A phenylalanine on a strand, next to helices rich in charged side chains, marks this site on a GNAT family N-acetyltransferase. The binder is a helical minibinder of 69 residues.

Target sequence: MADWNLRPASLTDIEPVAELRAVVMRPDLERLGRYDPHRVRQRLRDSFDPAHAWIIEVSGTFAGCVALRPSPDAHWLEHFFLTPELQGTGIGTAVLRDLLDRCDRDGVPVRLNVLQGSPARRLYERLGFRLETEDAVDVFMVRGPAPGRRGRWPAPSRAISRTPTPAERRP

Starting binder: SLEEIFANAKDEKTFEKLIKIIKAADGEEQDYILLSFLIFIYNNPELTEEEKKLYEEKAKVLLKIVESQ

Here is the predicted structure of the unmutated complex.
């Protein structure tokens, strides 16, 4: 497996991540008739909080991102994107397993949403996520922690916490 | 060749070439060109902070084009 690491995100990462979101999400949004080149980027800018996010690097090069936003009863897995050339290489699964193992040690459930018809749904199901609810655009999924584990969740965290709203249900 | 264009995009004539390339591309290719340019800016250890700011301003011009498609 390629050598990857997570580094804390910063404000300078917002534009590359917004662009990566556009690249990664365009096929699904077009299939749903919901692709807008400004909106796909602006939704990232409005919701991305570097305090809860990491950049995925492969050999020191920007390769993607992932966020875990705390909420009162769960963490929200958000903004999980990989550059297209790294998709299907196992890196995404390895990153998610590392983060989910941490959540399991902390006894914290994880929530996320994906677009209807997204191939990512199968990956999340294999990792133990199950359907919680859905609408015409989004599938909302939840994963409980594995029994018998404890640990600490990494810092830092920001006070700004965003729960998806009806306007944000269209990523 | 895109990498060479990116490396020289501080030059206005070279940046005009990059604008023409992105305008001629389809929407998916436009997105990929812009992503590649942003990665070049943020993964290039040879750029000074002043140079990064100049490239970021150029990236804003390209972003406006891509967002208006």

However believable they seem, all structures and binding effects here are computed, not measured. Each trial makes one mutation in the parent sequence, meaning the best binder so far, and only an improvement is carried forward.

Binder Glu67, on helix 4, hydrogen-bonds to target His38, rests against His38 and Arg41, and forms a salt bridge with Arg45. Does the Glu67 to Tyr variant gain or lose predicted affinity?

Prediction: It loses affinity. The variant cannot be placed reliably on the target. A likely cause is that neutral tyrosine cannot replace the negative charge facing the target's arginines.

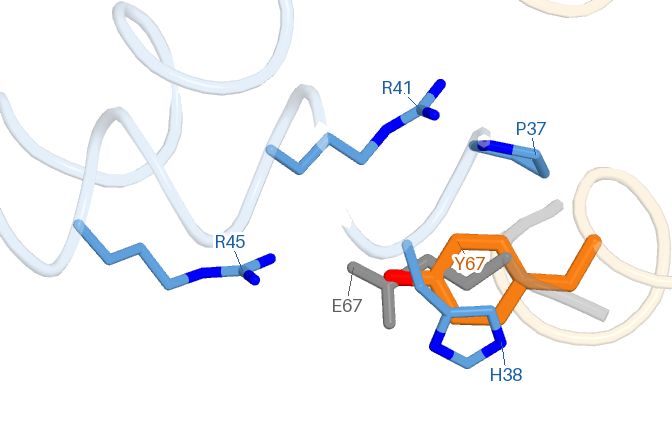
Glu67 to Tyr, with the old side chain in gray, the new one in orange, and target Pro37, His38, Arg41 and Arg45 in blue. Throughout, dashed lines are the polar contacts of just the one model drawn; the text follows the consensus of the predictions, so the two can differ.

Binder Asp31, on helix 3, forms salt bridges with target Arg26 and Arg41 but lies near the like charge of Glu19. Hypothetically, would Asp31 to Gln make binding worse or better?

Prediction: Neither; it is about the same, so the parent sequence stays. Gln31 touches target Val23 and hydrogen-bonds to Arg26, Tyr35 and the Ala22 backbone. Elsewhere, binder Gly27 loses its backbone hydrogen bond to target Arg26, binder Leu35 leaves target Val23, and binder Glu28 escapes the like charge of target Glu30. Gains and losses may cancel.

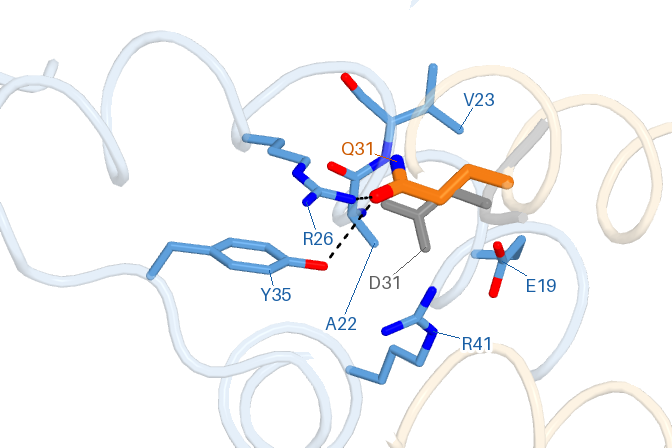
Asp31 to Gln, with target Glu19, Ala22, Val23, Arg26, Tyr35 and Arg41.

Binder Val66, on helix 4, only grazes target Pro37 and Arg41. Is modelled binding preserved, improved or reduced following Val66 to Ala?

Prediction: Greatly reduced, with no dependable bound arrangement. Such light contacts do not explain so large a loss, though valine may help hold its helix in position.

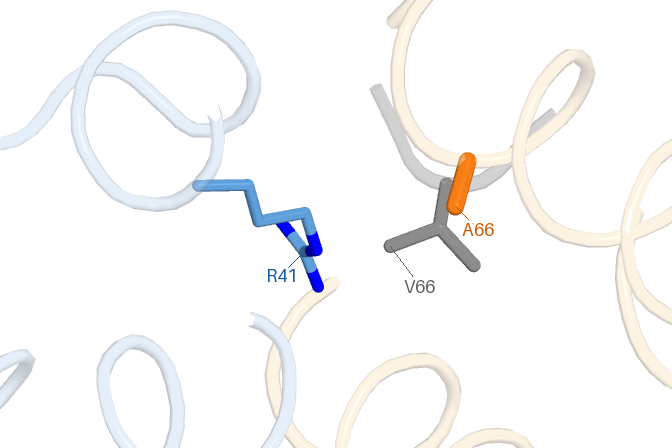
Val66 to Ala, beside target Arg41.

Binder Leu35, on helix 3, nestles against target Glu19, Leu20 and Val23. True or false: Leu35 to Asn would boost predicted affinity.

Prediction: False; affinity falls sharply, and the binder's placement becomes uncertain. A polar amide probably makes a poor cover for this largely nonpolar patch of target helix.

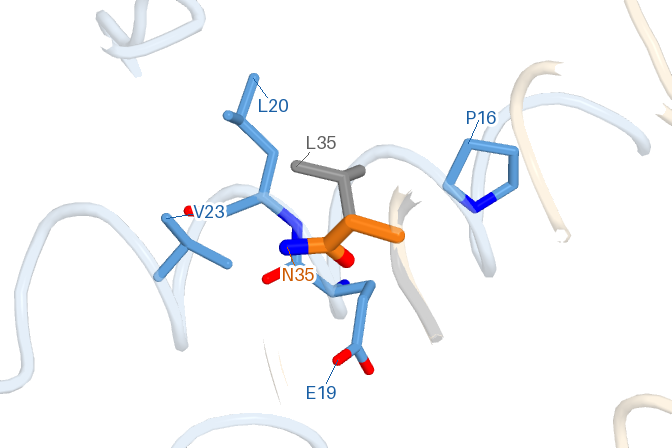
Leu35 to Asn, laid onto the parent's pose, with target Pro16, Glu19, Leu20 and Val23.

Binder Leu34, also on helix 3, leans on target Glu19. Does the Leu34 to Lys variant gain or lose computed affinity?

Prediction: It loses affinity, and no trustworthy complex emerges. Lysine might seem a natural partner for glutamate, but target Arg41 is also nearby and may repel it.

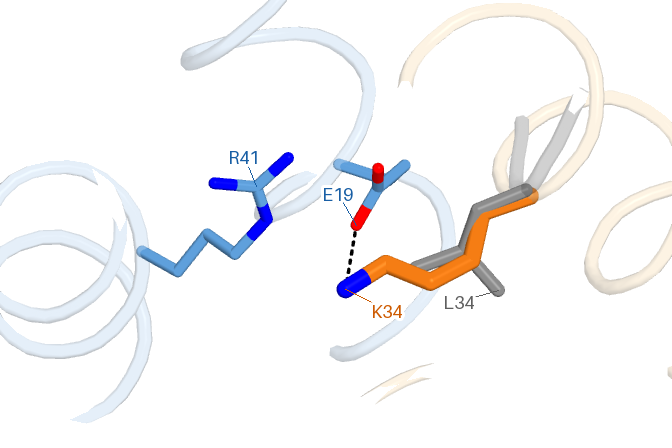
Leu34 to Lys, with target Glu19 and Arg41.

Binder Asp31 pairs its charge with target Arg26 and Arg41. Would Asp31 to Leu be expected to make binding worse or better?

Prediction: Much worse, with no clear docking position. Leucine offers neither charge nor side-chain hydrogen bonds, so it presumably leaves the arginines without a polar partner, a role glutamine can partly fill.

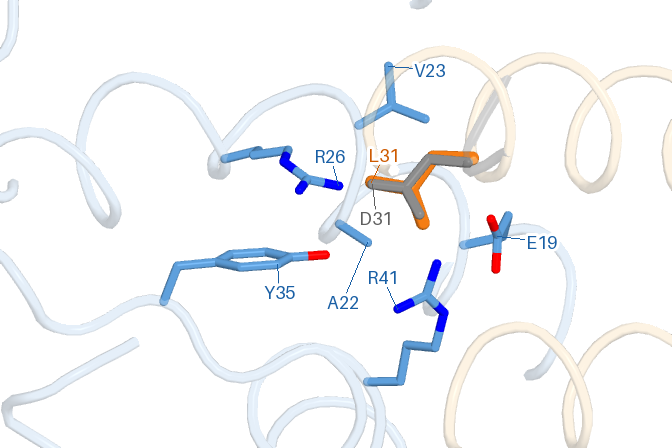
Asp31 to Leu, overlaid on the parent's pose, with target Glu19, Arg26, Tyr35 and Arg41.

Binder Leu35 covers target Leu20, Val23 and part of Glu19. Is predicted binding preserved, improved or reduced following Leu35 to Ser?

Prediction: Severely reduced, and the bound geometry is unresolved. Serine is small as well as polar, so it probably leaves a gap where leucine shields the target from water.

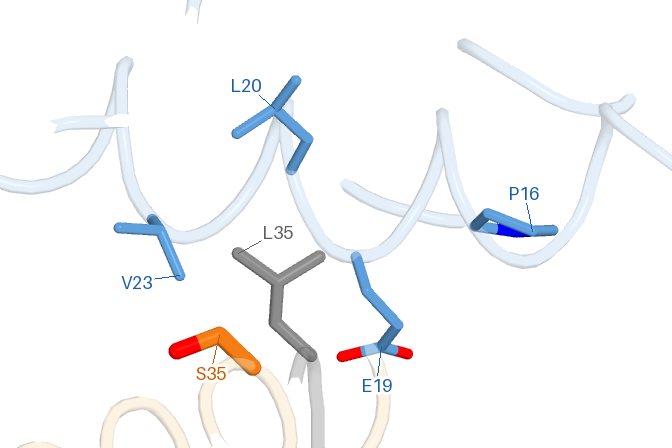
Leu35 to Ser, with target Pro16, Glu19, Leu20 and Val23.

Binder Asp31 reaches target Arg26 and Arg41 with a short side chain. True or false: Asp31 to Trp would raise modelled affinity.

Prediction: False; affinity drops steeply, and the binder finds no convincing fit. The bulky ring system likely crowds this polar spot while giving up the salt bridges.

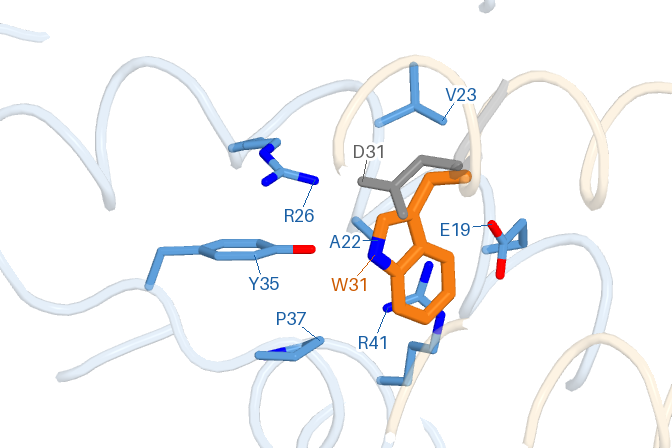
Asp31 to Trp, superimposed on the parent's pose, with target Arg26, Tyr35, Pro37 and Arg41.

Binder Asp31 sits close to acidic target Glu19 as well as to its partners Arg26 and Arg41. Does the Asp31 to Arg variant gain or lose predicted affinity?

Prediction: It loses a great deal, and its contacts cannot be assigned reliably. Repulsion from the target's arginines plausibly outweighs any attraction to the glutamate.

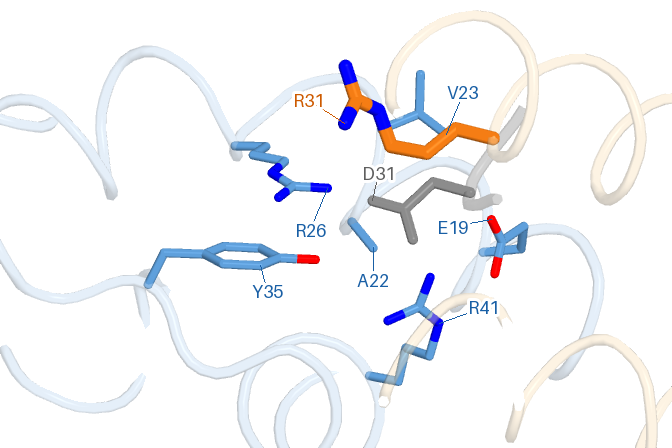
Asp31 to Arg, with target Glu19, Arg26, Tyr35 and Arg41.

Binder Ile39, on helix 3, lies against Phe62 on the target's strand. Hypothetically, would Ile39 to Leu make binding worse or better?

Prediction: Much better, and Leu39 joins the parent sequence. It still meets target Phe62, while binder Leu38 loses touch with target Pro16, so the contacts alone do not explain the gain. Leucine branches farther from the backbone than isoleucine, which may suit both the helix and the fit against the ring.

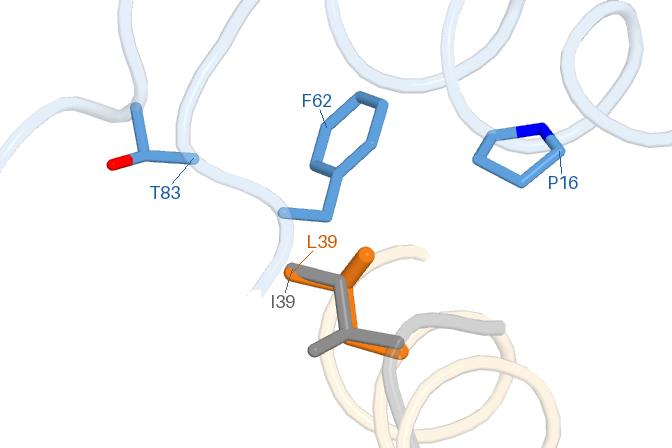
Ile39 to Leu, with target Pro16, Phe62 and Thr83.

In the new parent sequence, binder Leu35 still rests on target Glu19, Leu20 and Val23. Is computed binding preserved, improved or reduced following Leu35 to Lys?

Prediction: Greatly reduced, with no well-defined complex. Burying a charge against the nonpolar side chains probably costs more than pairing with target Glu19 could repay.

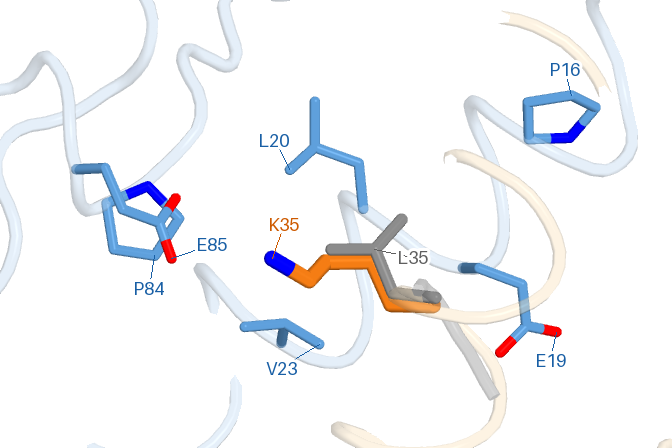
Leu35 to Lys, with target Glu19, Leu20, Val23 and Glu85.

Binder Leu63, on helix 4, lightly brushes target Glu15, Glu19, Arg41 and Arg45. True or false: Leu63 to Asp would boost predicted affinity.

Prediction: False; affinity falls a long way, and where the binder sits is unclear. The faint contacts do not settle why. Aspartate may be repelled by the target's glutamates, or may disturb the binder's own packing.

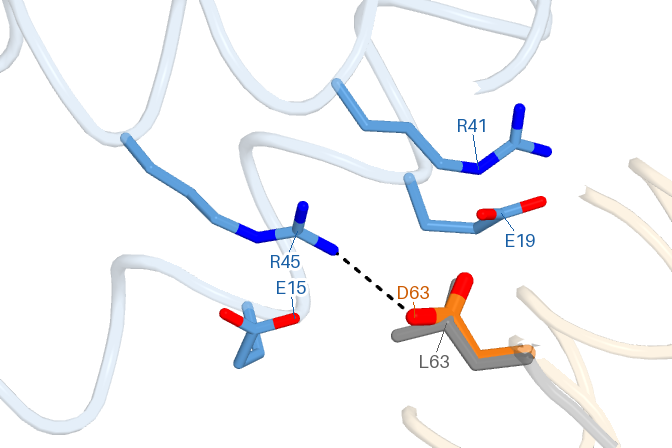
Leu63 to Asp, with target Glu15, Glu19, Arg41 and Arg45.

In the current parent sequence, Tyr42 on helix 3 hydrogen-bonds to target Arg7 and Asp13 and lies against Asp13, Pro16 and Phe62. Does the Tyr42 to Asn variant gain or lose modelled affinity?

Prediction: It loses heavily. Asn42 keeps only a hydrogen bond to target Asp13, although binder Leu38 regains contact with target Pro16. The reach and broad surface of the aromatic ring appear to matter.

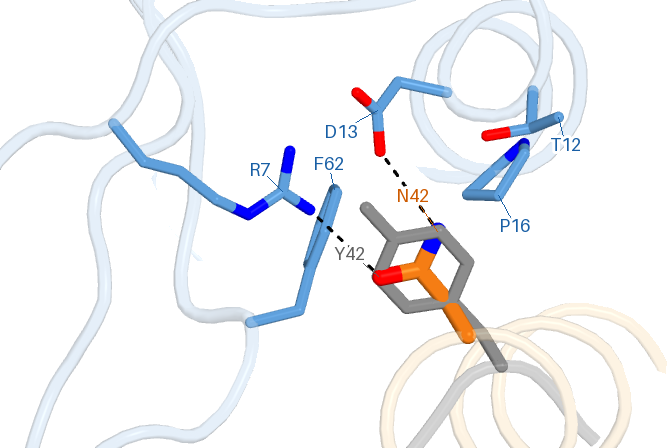
Tyr42 to Asn, with target Arg7, Asp13, Pro16 and Phe62.

Binder Lys20, on helix 2, makes no lasting contact with the target. Would Lys20 to Glu be expected to make binding worse or better?

Prediction: Better, and Glu20 enters the parent sequence. It has no consistent target partner either, so contacts cannot account for the result. The charge reversal might act through the binder's stability or through longer-range electrostatics.

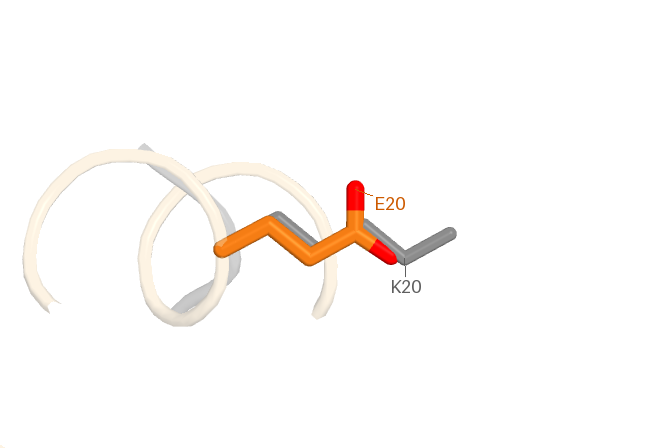
Lys20 to Glu, with no target residue near enough to be drawn.

Binder Leu34 still presses against target Glu19. Is predicted binding preserved, improved or reduced following Leu34 to Gln?

Prediction: Improved, and the mutation is kept. Gln34 maintains the contact, binder Leu38 now reaches target Glu15, and binder Asp31 no longer lies close to the like charge of target Glu19. A neutral amide may suit these mixed charges better than either nonpolar leucine or positive lysine.

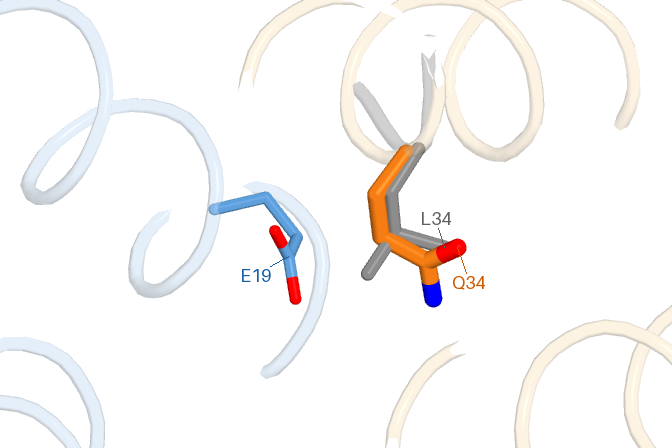
Leu34 to Gln, beside target Glu19.

With Glu20 and Gln34 now in the binder, its Leu35 remains against target Glu19, Leu20 and Val23. True or false: Leu35 to Lys would raise computed affinity in this background.

Prediction: False; affinity again plunges, leaving no credible placement. The patch seems to need a nonpolar partner even when the neighbouring binder residue is polar.

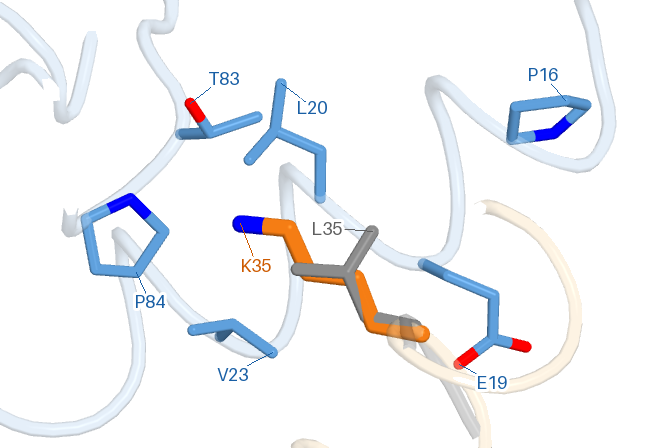
Leu35 to Lys, laid onto the parent's pose, with target Pro16, Glu19, Leu20 and Val23.

Binder Tyr32, on helix 3, makes only glancing contact with target Val23 and Glu85. Does the Tyr32 to Lys variant gain or lose predicted affinity?

Prediction: It gains affinity, and Lys32 joins the parent sequence. The lysine settles against target Val23, probably through its hydrocarbon stem. Attraction to target Glu85 may help, though no salt bridge appears.

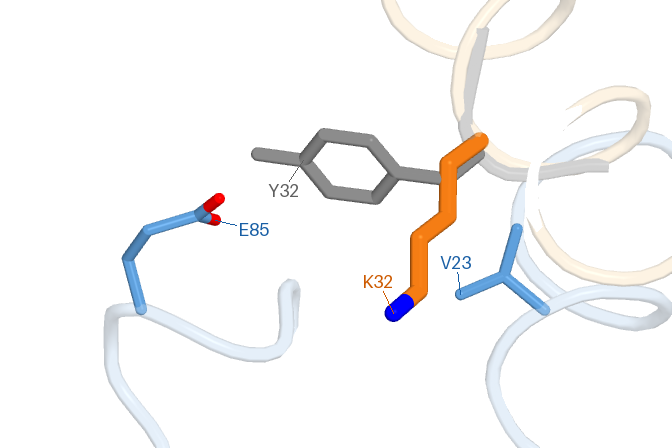
Tyr32 to Lys, with target Val23 and Glu85.

Binder Leu39 sits against target Phe62. Hypothetically, would Leu39 to Ala make binding worse or better?

Prediction: Much worse, so leucine stays. Ala39 keeps no stable contact with the target, most likely because a methyl group is too short to reach the ring.

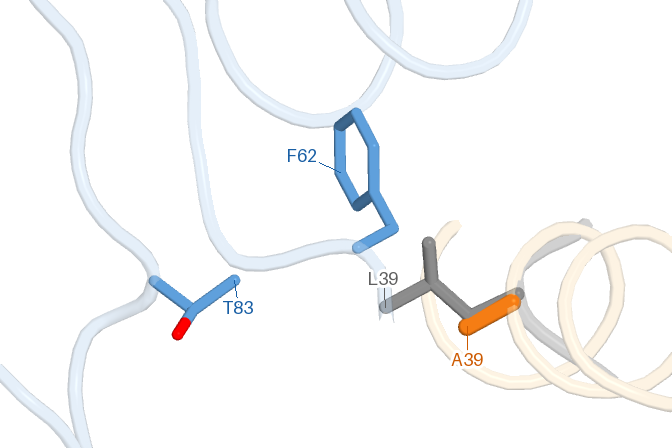
Leu39 to Ala, with target Phe62 and Thr83.

The best design overall combines Lys20 to Glu, Tyr32 to Lys, Leu34 to Gln and Ile39 to Leu. It is predicted to bind far better than the starting binder, and its interface is modelled with confidence.

Final binder: SLEEIFANAKDEKTFEKLIEIIKAADGEEQDKIQLSFLLFIYNNPELTEEEKKLYEEKAKVLLKIVESQ

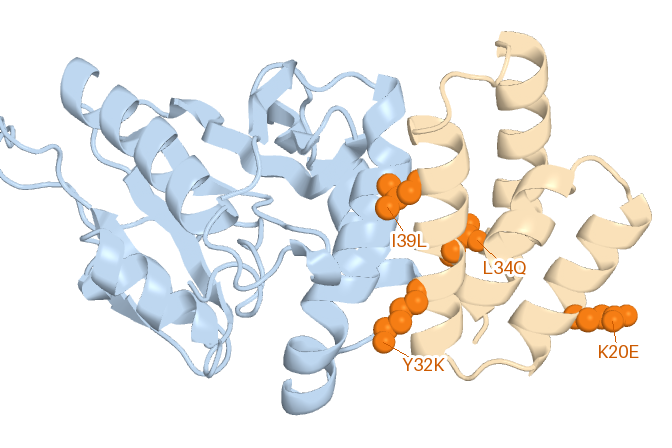
The whole final complex, with the target in pale blue, the binder in pale orange and the side chains that differ from the start as orange spheres.

The predictions favor a binder whose helix 3 presents a nonpolar face: Leu35 against target Leu20 and Val23, Leu39 against target Phe62, and the ring of Tyr42 over target Pro16. Shape counts, since leucine far outperforms both isoleucine and alanine at position 39. Around that face, they favor acidic binder residues opposite the target's arginines, with Asp31 meeting Arg26 and Arg41, and Glu67 meeting Arg45. On the binder, glutamine does about as well as aspartate at 31 and is preferred at 34, while lysine helps at 32 and glutamate at 20, away from the interface.

The binder changes to avoid, by the same predictions, are polar or charged side chains at 35, nonpolar, bulky or positive ones at 31, lysine at 34, tyrosine at 67, and shortened side chains at 39 or 42. Binder Leu63 and Val66 also look worth keeping, however lightly they touch the target.